The surface that the binder covers on this target, the tail fiber assembly protein from Serratia, is mostly loop, edged by short stretches of helix and strand. It is largely nonpolar, with exposed backbone that can accept or donate hydrogen bonds. Proteins of this family help phage tail fibers to assemble. The binder is a nanobody, a single antibody domain that reaches its target through three loops, CDR1, CDR2 and CDR3.

Target sequence: MIMKNLKNLKQYTPNEPALGTTVAYLRDEGGNDWYESQKDFSADTVKVAYDADGIIWAVARDVSMLWPINLSVAEVSEKSAPRKLSDTGTWVFNDEKIIPRTYTKEEYKAQAQAQKELLLDEANKKPRLGKLN

Starting binder sequence: QVQLQESGGGLVQAGGSLRLSCAVSGSSFIIRQMDWYRQAPGKQRELVASLPSYGSTNYADSVKGRFTITRDNAKNTVYLQMNSLKPEDTAVYYCHAIVRESDDPYVPHLYWGQGTQVTVSS

The predicted pose of the binder on its target:
Amino acid sequence: MIMKNLKNLKQYTPNEPALGTTVAYLRDEGGNDWYESQKDFSADTVKVAYDADGIIWAVARDVSMLWPINLSVAEVSEKSAPRKLSDTGTWVFNDEKIIPRTYTKEEYKAQAQAQKELLLDEANKKPRLGKLN
Amino acid sequence: QVQLQESGGGLVQAGGSLRLSCAVSGSSFIIRQMDWYRQAPGKQRELVASLPSYGSTNYADSVKGRFTITRDNAKNTVYLQMNSLKPEDTAVYYCHAIVRESDDPYVPHLYWGQGTQVTVSS
Repeated sequence: MIMKNLKNLKQYTPNEPALGTTVAYLRDEGGNDWYESQKDFSADTVKVAYDADGIIWAVARDVSMLWPINLSVAEVSEKSAPRKLSDTGTWVFNDEKIIPRTYTKEEYKAQAQAQKELLLDEANKKPRLGKLN
Repeated sequence: QVQLQESGGGLVQAGGSLRLSCAVSGSSFIIRQMDWYRQAPGKQRELVASLPSYGSTNYADSVKGRFTITRDNAKNTVYLQMNSLKPEDTAVYYCHAIVRESDDPYVPHLYWGQGTQVTVSS
């Protein structure tokens, strides 16, 4: 079975809108319509919508539940989907696999600095004068 | 049936700020995407900001860093905070929504507001 992977879906207006003029339409970079392309996905797979960096922002078993504007959509077998897969920006779709997101040194430094600033802000926010404790 | 109601437009001097609001009302709907478009006289309607249910927000290059789109899910309301306004931002601003309704759960539909005028004087 060939796993479907639709790249870079963008909103468009079809010349002859098969579902009517009040419907929103998407097409991939090859010009394939989103609604027609949904028929090519397997019912038993997990679908992920991912951005240009591969970061997954949506997960569904029913592909019609996705609205993947400015994203790509891929399917993986249920066995290939990690048990902790989520749509919280911590997973990446890369070359037919779903793997944990890794961060650059700059991103790790920024995260550590932001957490340090948050902890310092909380420590300084409402100091209490000790008494009984 | 879904209705969109814009508010917050008006006249402002260059460098000023405005906050547009768009409230969505109706029964049995799920908002898939909220957008702001604008149309200046003699020009085509252009996307200003887009807020899908998931994924990144998107902005027109001409407004990046000055405009911010946000959403209050409890009120089904989207906002456009417009800072550092320029005369070139003068346009009718339209709220736009892509909505999944219970009557047609597989195919989201487009809805437009009537528009609100923003005028930026120099």

Residues are numbered sequentially along each chain, not by an antibody scheme. Structures and outcomes alike are computed, by predicting each complex and judging its interface; nothing here is measured.

In the starting model, Tyr54 of CDR2 lies against the target's Trp57, Ala58, Trp67 and Leu71, and its side chain hydrogen-bonds to the backbone of Trp67. Arg32 and Gln33 of CDR1 sit nearby, against Trp67 and Ile69. CDR3 covers the other side: Ile98 meets Ala24 and Trp67, Arg100 meets Met65, and Val107 meets Leu19 and Val23. Pro108 and Leu110 pair through their backbones with the target's Ala24 and Thr22.

The first variant has three substitutions: phenylalanine in place of Tyr54, proline in place of Arg100 and glutamine in place of Leu110. The old side chains touch the Trp57 to Leu71 pocket, Met65, and the Thr22 to Ala24 strip, respectively. The variant scores far below the starting design, which remains the best design so far. The prediction gives no reliable placement, so no new contacts can be read. Phenylalanine cannot make tyrosine's hydrogen bond, which may contribute, but the three effects cannot be separated.

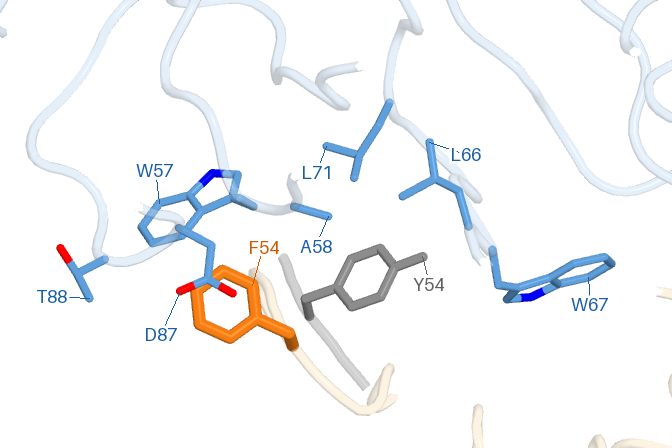
Phenylalanine in place of Tyr54 laid onto the earlier design's pose, with the old side chain gray, the new one orange and target residues including Trp57, Trp67 and Leu71 blue. Dashes in these pictures mark polar contacts in a single prediction; some don't hold up in repeat predictions, and the text doesn't count them.

Next comes a single substitution, glutamate in place of Leu110. The leucine lies against the target's Thr22, Val23 and Ala24. The predicted effect is strongly negative. The binder settles in a different pose, with the new side chain close to the target's Glu122. Two negative charges so near each other probably repel, though that describes this pose and not the original site.

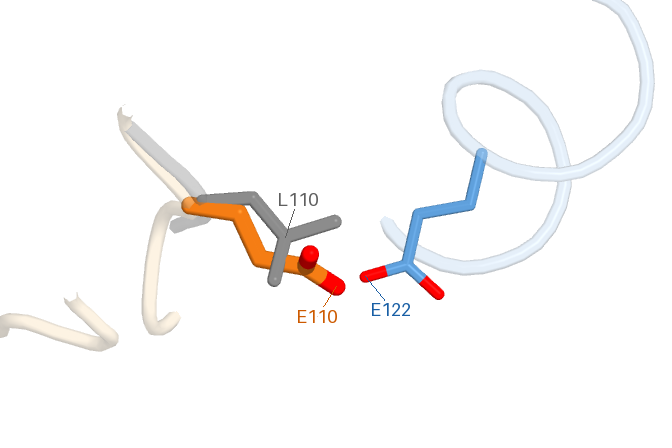
Glutamate in place of Leu110, with the old binder laid onto the new pose and the target's Glu122 shown.

Another variant carries leucine in place of Ile98, the CDR3 residue that touches Ala24 and Trp67. This substitution is predicted to impair binding severely, and again the model offers no placement to trust. Leucine matches isoleucine in size and polarity but branches at a different point, so the shape of the side chain may matter here.

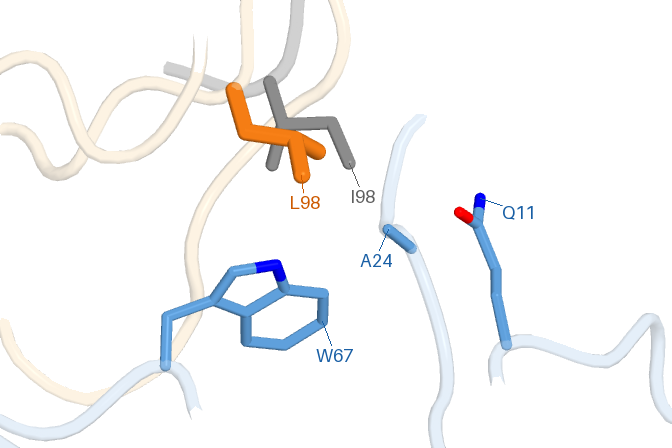
Leucine in place of Ile98, with the target's Gln11, Ala24 and Trp67.

Proline in place of Ser56 alters CDR2 at a residue with no lasting contact with the target. Predicted binding is stronger, by a clear margin, and proline 56 is carried forward. The new side chain only grazes Leu71, while Val107 loses its contact with Leu19. These contacts do not explain the gain.

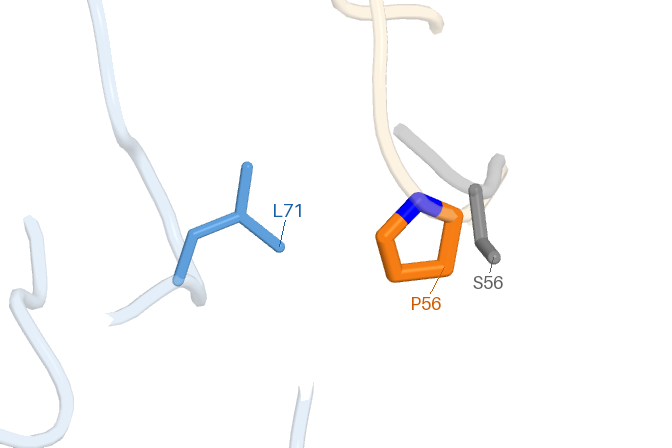
Proline in place of Ser56, with the target's Leu71.

Glutamate in place of Tyr54 then tests the centre of CDR2, where the tyrosine touches Trp57, Ala58, Trp67 and Leu71 and bonds to the backbone of Trp67. The variant scores level with the best design so far, which is kept. Glutamate touches Ala58 and Leu66 and retains the side-chain hydrogen bond to Trp67's backbone, while Pro56 now reaches Trp57. The surviving bond may offset the lost aromatic contact.

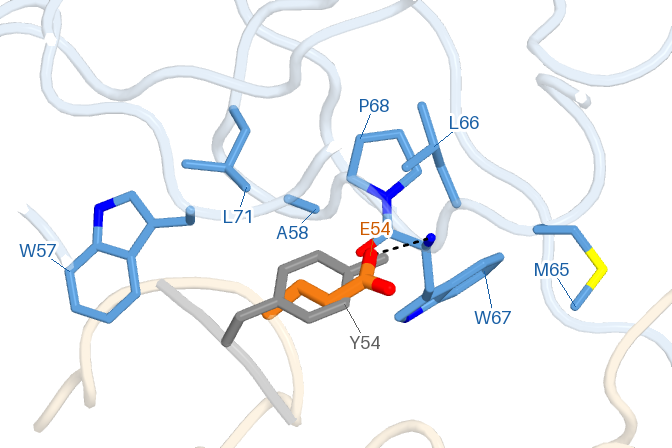
Glutamate in place of Tyr54, with target residues including Trp57, Ala58, Leu66 and Trp67.

The following variant combines arginine in place of Tyr54, serine in place of Pro56 and histidine in place of Arg100. The old residues are the tyrosine just described, a proline that grazes Leu71, and an arginine that lies against Met65. Affinity is expected to be greatly reduced. Arginine 54 touches Trp57 and forms a salt bridge with the target's Asp87, but the bond to Trp67's backbone is gone. Neither serine 56 nor histidine 100 holds a lasting contact. The pose shifts: Tyr106 gains Ser64, Gln33 loses its hydrogen bond to Trp67, and Pro52 loses Ile69. One new charge pair probably does not repay those losses, but no single substitution can be blamed.

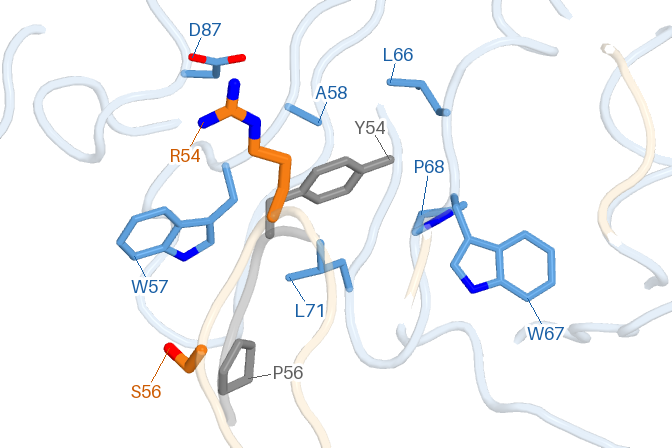
Arginine in place of Tyr54 and serine in place of Pro56, with target residues including Trp57, Trp67 and Asp87.

Gly55, beside that tyrosine, has only slight contact with Trp57 and Leu71. With leucine in place of Gly55, the variant falls far below the best design so far in predicted binding. The leucine does rest against Trp57, so a contact is gained while the prediction worsens. Glycine has no side chain, and the likely problem is a lack of room for one.

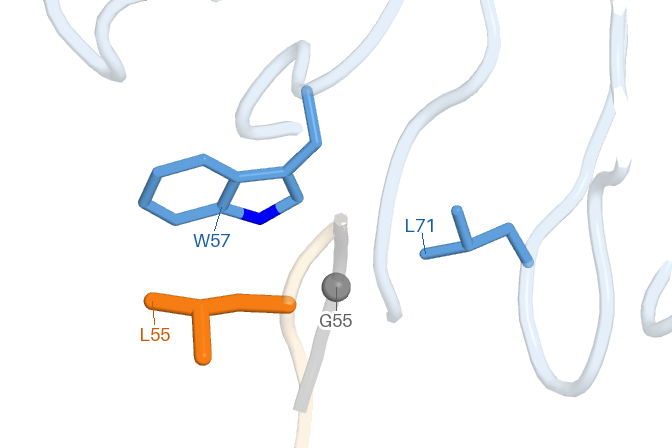
Leucine in place of Gly55, with the target's Trp57 and Leu71.

Glutamate in place of Leu110 now returns, this time in a binder that has proline 56. The leucine still touches Thr22, Val23 and Ala24 and pairs with Thr22 through its backbone. Here the substitution is predicted to improve binding clearly, and glutamate 110 joins proline 56 in the best design so far. The pose is retained, as are the backbone pairing and the contact with Ala24, though His109 loses a hydrogen bond to Thr22's backbone. The contacts do not account for the gain, but the glutamate is no longer placed beside Glu122. One substitution can thus be judged oppositely in two backgrounds.

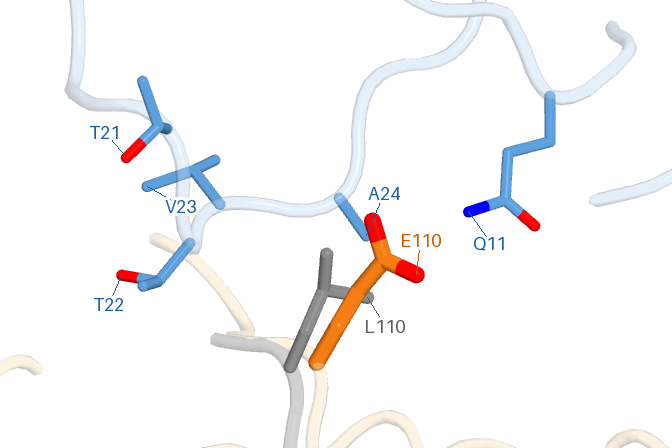
Glutamate in place of Leu110, with target residues including Gln11, Thr22, Val23 and Ala24.

Three substitutions come together next: arginine in place of Gly55, isoleucine in place of Arg100 and leucine in place of Pro108. Gly55 has its slight contacts, Arg100 touches Met65, and Pro108 touches Tyr35 and Trp67 while pairing with Ala24. The combined effect is predicted to be strongly negative. Arginine 55 reaches Trp57, Leu71 and the backbone of Ile69, and leucine 108 keeps the Ala24 pairing and adds a hydrogen bond from its backbone to Tyr35. Glu110 also gains a bond to Gln11. Isoleucine 100, however, finds no lasting contact, and the shifted pose costs Arg32 its contact with Trp67, and Gln33 and Pro52 theirs with Ile69. Bulk at position 55 may again be the trouble, although this variant does not isolate it.

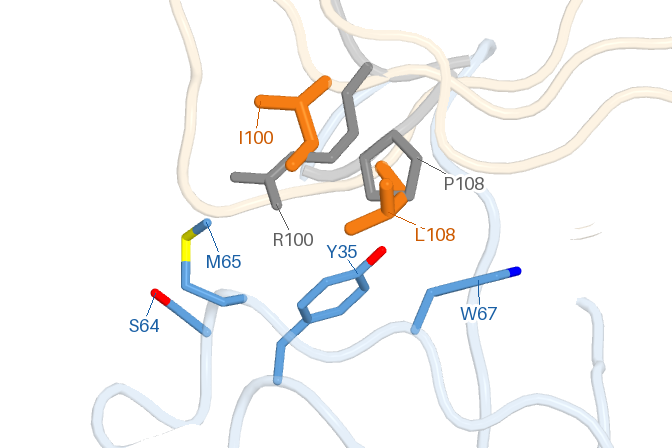
Leucine in place of Pro108 and isoleucine in place of Arg100, with the target's Tyr35, Ser64, Met65 and Trp67.

Glutamine in place of Glu110 removes a charge and changes little in size. The glutamate touches Ala24 and pairs with Thr22 through its backbone. Predicted binding is essentially unchanged, so the glutamate stays. Glutamine keeps the pairing and adds a side-chain hydrogen bond to the backbone of Val23. The negative charge itself seems to matter little.

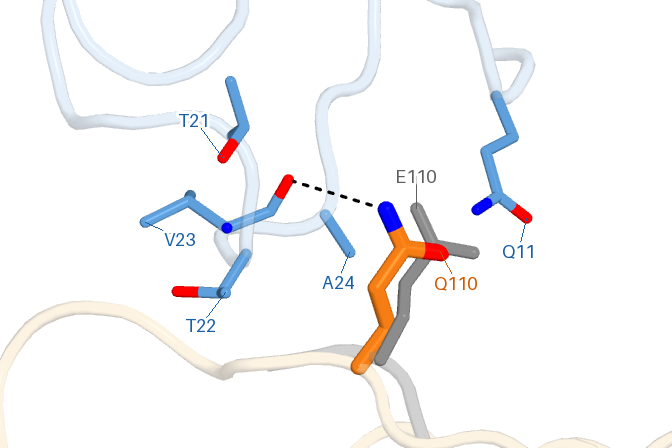
Glutamine in place of Glu110, with target residues including Gln11, Thr22, Val23 and Ala24.

A further variant has tyrosine in place of Gly55, still a residue with only slight contact with Trp57 and Leu71. It is predicted to bind far more weakly. The pose moves, leaving tyrosine 55 just brushing Leu85. Arg32 loses its bond to Met65's backbone, and Tyr54 loses both Trp57 and its bond to Trp67's backbone. The size of the new ring probably forces the loop away.

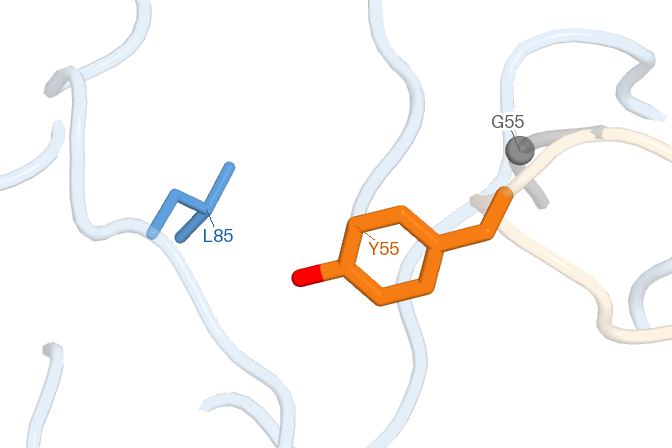
Tyrosine in place of Gly55, with the old binder laid onto the new pose and the target's Leu85 shown.

Serine in place of Asn58, valine in place of Ile98 and glycine in place of His109 make up the next variant. Asn58 lightly touches Asn70, Ile98 meets Ala24 and Trp67, and His109 contacts and hydrogen-bonds to Thr22. The variant scores far below the best design so far, in a different pose. Serine 58 bonds to Asn70 and valine 98 keeps Trp67 but not Ala24, while glycine 109 has no lasting contact. Losing the histidine side chain may hurt, but the trio cannot be untangled.

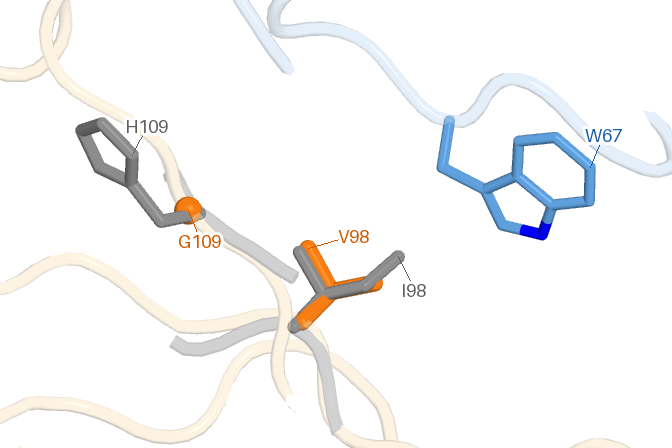
Valine in place of Ile98 and glycine in place of His109, with the old binder laid onto the new pose and the target's Trp67 shown.

Tyrosine in place of Arg32, serine in place of Arg100 and alanine in place of Glu110 follow. Arg32 touches Trp67 and bonds to Met65's backbone, Arg100 touches Met65, and Glu110 touches Ala24 and pairs with Thr22. The prediction is a near tie, and nothing is carried forward. Tyrosine 32 keeps Trp67, serine 100 has no lasting contact, and alanine 110 keeps only the backbone pairing. Val107 loses Tyr35, but Pro105 now meets Met65, and Tyr106 meets Ser64 and Met65. These nearby contacts may make up for the lost arginines.

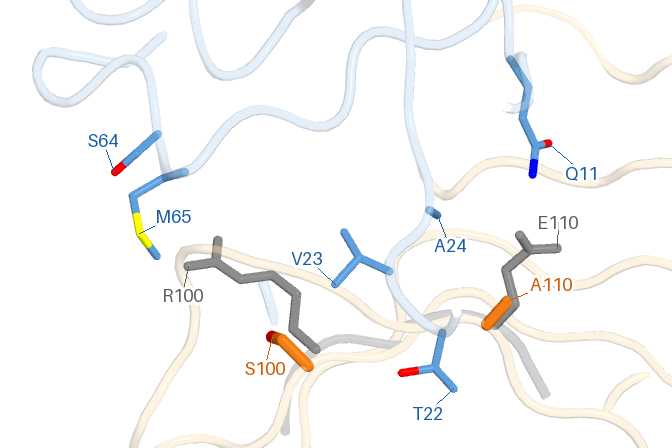
Alanine in place of Glu110 and serine in place of Arg100, with target residues including Thr22, Ala24, Ser64 and Met65.

Another triple variant places leucine in place of Gln33, aspartate in place of Tyr54 and leucine in place of Glu110. Gln33 hydrogen-bonds to Trp67 and touches Ile69; Tyr54 and Glu110 hold their contacts as before. Predicted binding is plainly weaker. Leucine 33 only skims Ile69, and aspartate 54 keeps just Ala58. Leucine 110 retains its pairing and touches Val23 and Ala24. Pro56 gains Trp57, Val107 gains Leu19, and His109 bonds to Thr22's backbone, apparently without compensating. Aspartate is shorter than glutamate and lacks the bond to Trp67's backbone, a plausible part of the loss.

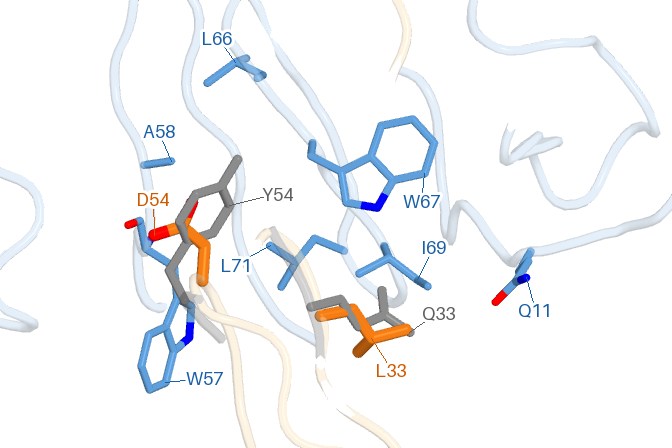
Aspartate in place of Tyr54 and leucine in place of Gln33, with target residues including Trp57, Ala58, Trp67 and Ile69.

The next variant has leucine in place of Arg32, tryptophan in place of Val107 and methionine in place of Pro108. The arginine touches Trp67 and bonds to Met65's backbone, the valine touches Val23 and Tyr35, and the proline touches Tyr35 and Trp67 and pairs with Ala24. Overall the variant is predicted to match the best design so far, which stands. Leucine 32 keeps Trp67, tryptophan 107 keeps both its partners, and methionine 108 keeps Trp67 and the pairing while its backbone bonds to Tyr35. Arg100 now bonds to the backbones of Ser64 and Met65, perhaps replacing what Arg32 gave, and Tyr106 meets Ser64.

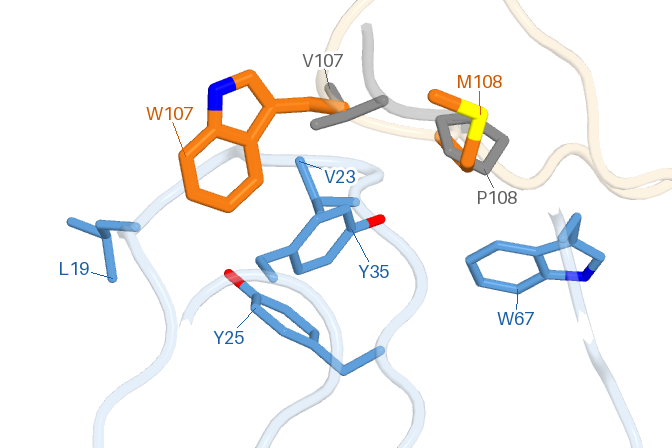
Methionine in place of Pro108 and tryptophan in place of Val107, with target residues including Leu19, Val23, Tyr35 and Trp67.

Phenylalanine in place of Gly55 puts an aromatic ring where the glycine has only slight contact with Trp57 and Leu71. The substitution is expected to reduce affinity sharply. The ring does no more than graze the same two residues, the pose shifts, and Tyr54 loses its bond to Trp67's backbone. Added bulk again seems to disturb a neighbour that matters more.

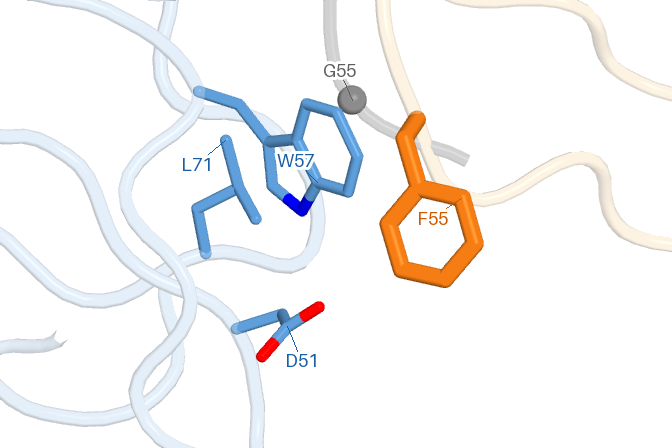
Phenylalanine in place of Gly55, with the target's Asp51, Trp57 and Leu71.

Leucine in place of Arg32 and methionine in place of Pro108 then appear with valine in place of Ile98. The old arginine and proline have the contacts given above, and the isoleucine touches Ala24 and Trp67. This variant scores clearly above the best design so far, and all three substitutions are carried forward. Leucine 32 keeps Trp67, valine 98 keeps both partners, and methionine 108 pairs with Ala24, touches Trp67 and bonds through its backbone to Tyr35. Arg100 bonds to the backbones of Ser64 and Met65, and Gln33 to Gln11, while His109 no longer rests against Thr22. Arg100's new bonds also appear in the tied variant with tryptophan 107, so they cannot alone explain the gain. Valine 98 may help, or tryptophan 107 may have cost something.

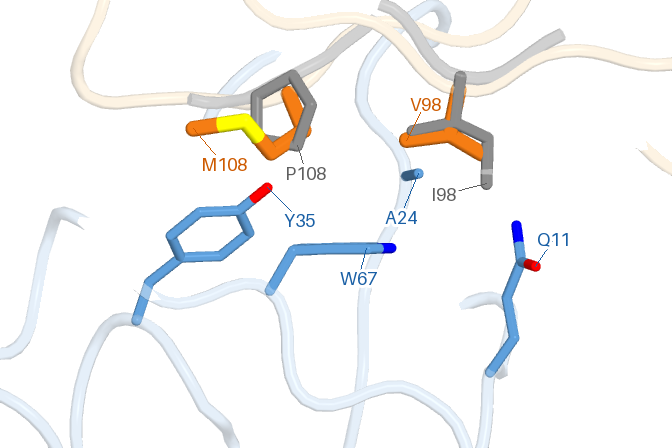
Methionine in place of Pro108 and valine in place of Ile98, with the target's Gln11, Ala24, Tyr35 and Trp67.

Glutamine in place of Glu110 is tried again in this new background, where the glutamate bonds to Gln11 and pairs with Thr22. The predicted effect is neutral, and glutamate remains. Glutamine keeps both interactions, bonds to Val23's backbone, and touches Val23 and Ala24. As before, polarity without charge appears sufficient.

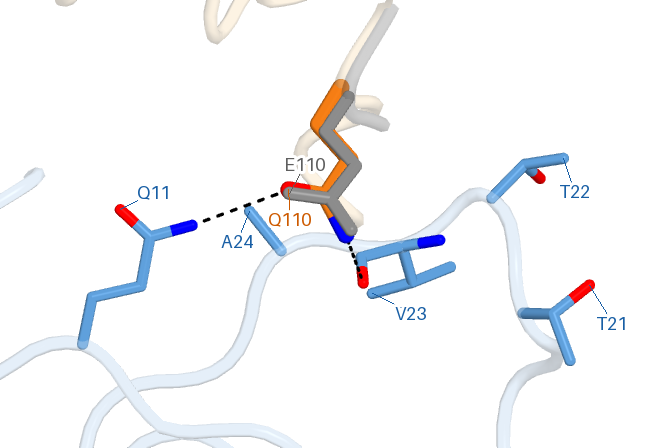
Glutamine in place of Glu110, with target residues including Gln11, Thr22, Val23 and Ala24.

The overall best is therefore the design with leucine 32, proline 56, valine 98, methionine 108 and glutamate 110, predicted to bind far better than the start.

Final binder sequence: QVQLQESGGGLVQAGGSLRLSCAVSGSSFIILQMDWYRQAPGKQRELVASLPSYGPTNYADSVKGRFTITRDNAKNTVYLQMNSLKPEDTAVYYCHAVVRESDDPYVMHEYWGQGTQVTVSS

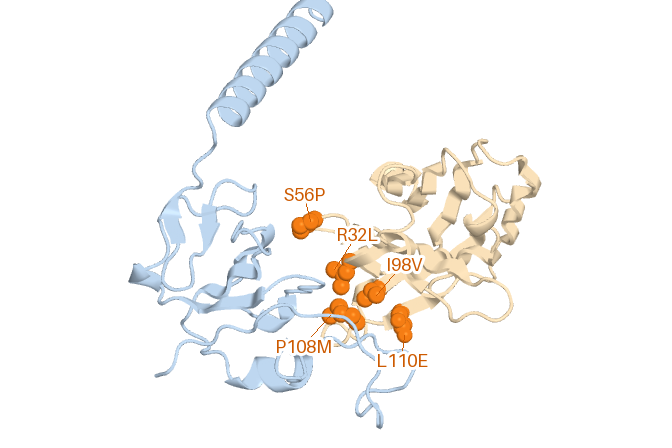
The whole final complex, with the target pale blue, the binder pale orange and the side chains that differ from the start shown as orange spheres.

What this target wants, as far as the predictions show, is a CDR2 loop that fits closely around Trp57, Trp67 and Leu71. They favor tyrosine at position 54, with glutamate an equal alternative; both bond to the backbone of Trp67. Position 55 should stay glycine: leucine, tyrosine and phenylalanine each fail alone, and arginine fails in company. Proline is favored at 56, for reasons the contacts leave open.

In CDR3, position 98 needs a compact nonpolar side chain against Trp67. Leucine is to be avoided; valine belongs to one improved trio and one failed one, so its own value is unsettled. Position 108 pairs with Ala24 through its backbone, and methionine serves well there in company. Position 110 pairs with Thr22 and favors glutamate or glutamine over leucine, at least once proline 56 is present. Arg100 gains bonds in the final model, yet a tied variant does without it, so it looks useful but not proven essential. Keeping His109 is prudent, though its loss was never tested alone.

In CDR1, position 32 mainly needs contact with Trp67, and leucine can supply it without a charge. Gln33 reaches Gln11, Trp67 and Ile69, and is best kept, since its one replacement came in a weaker trio. Above all, the predictions favor protecting the fit around Trp67 over adding contacts: several variants gain a contact and still fall.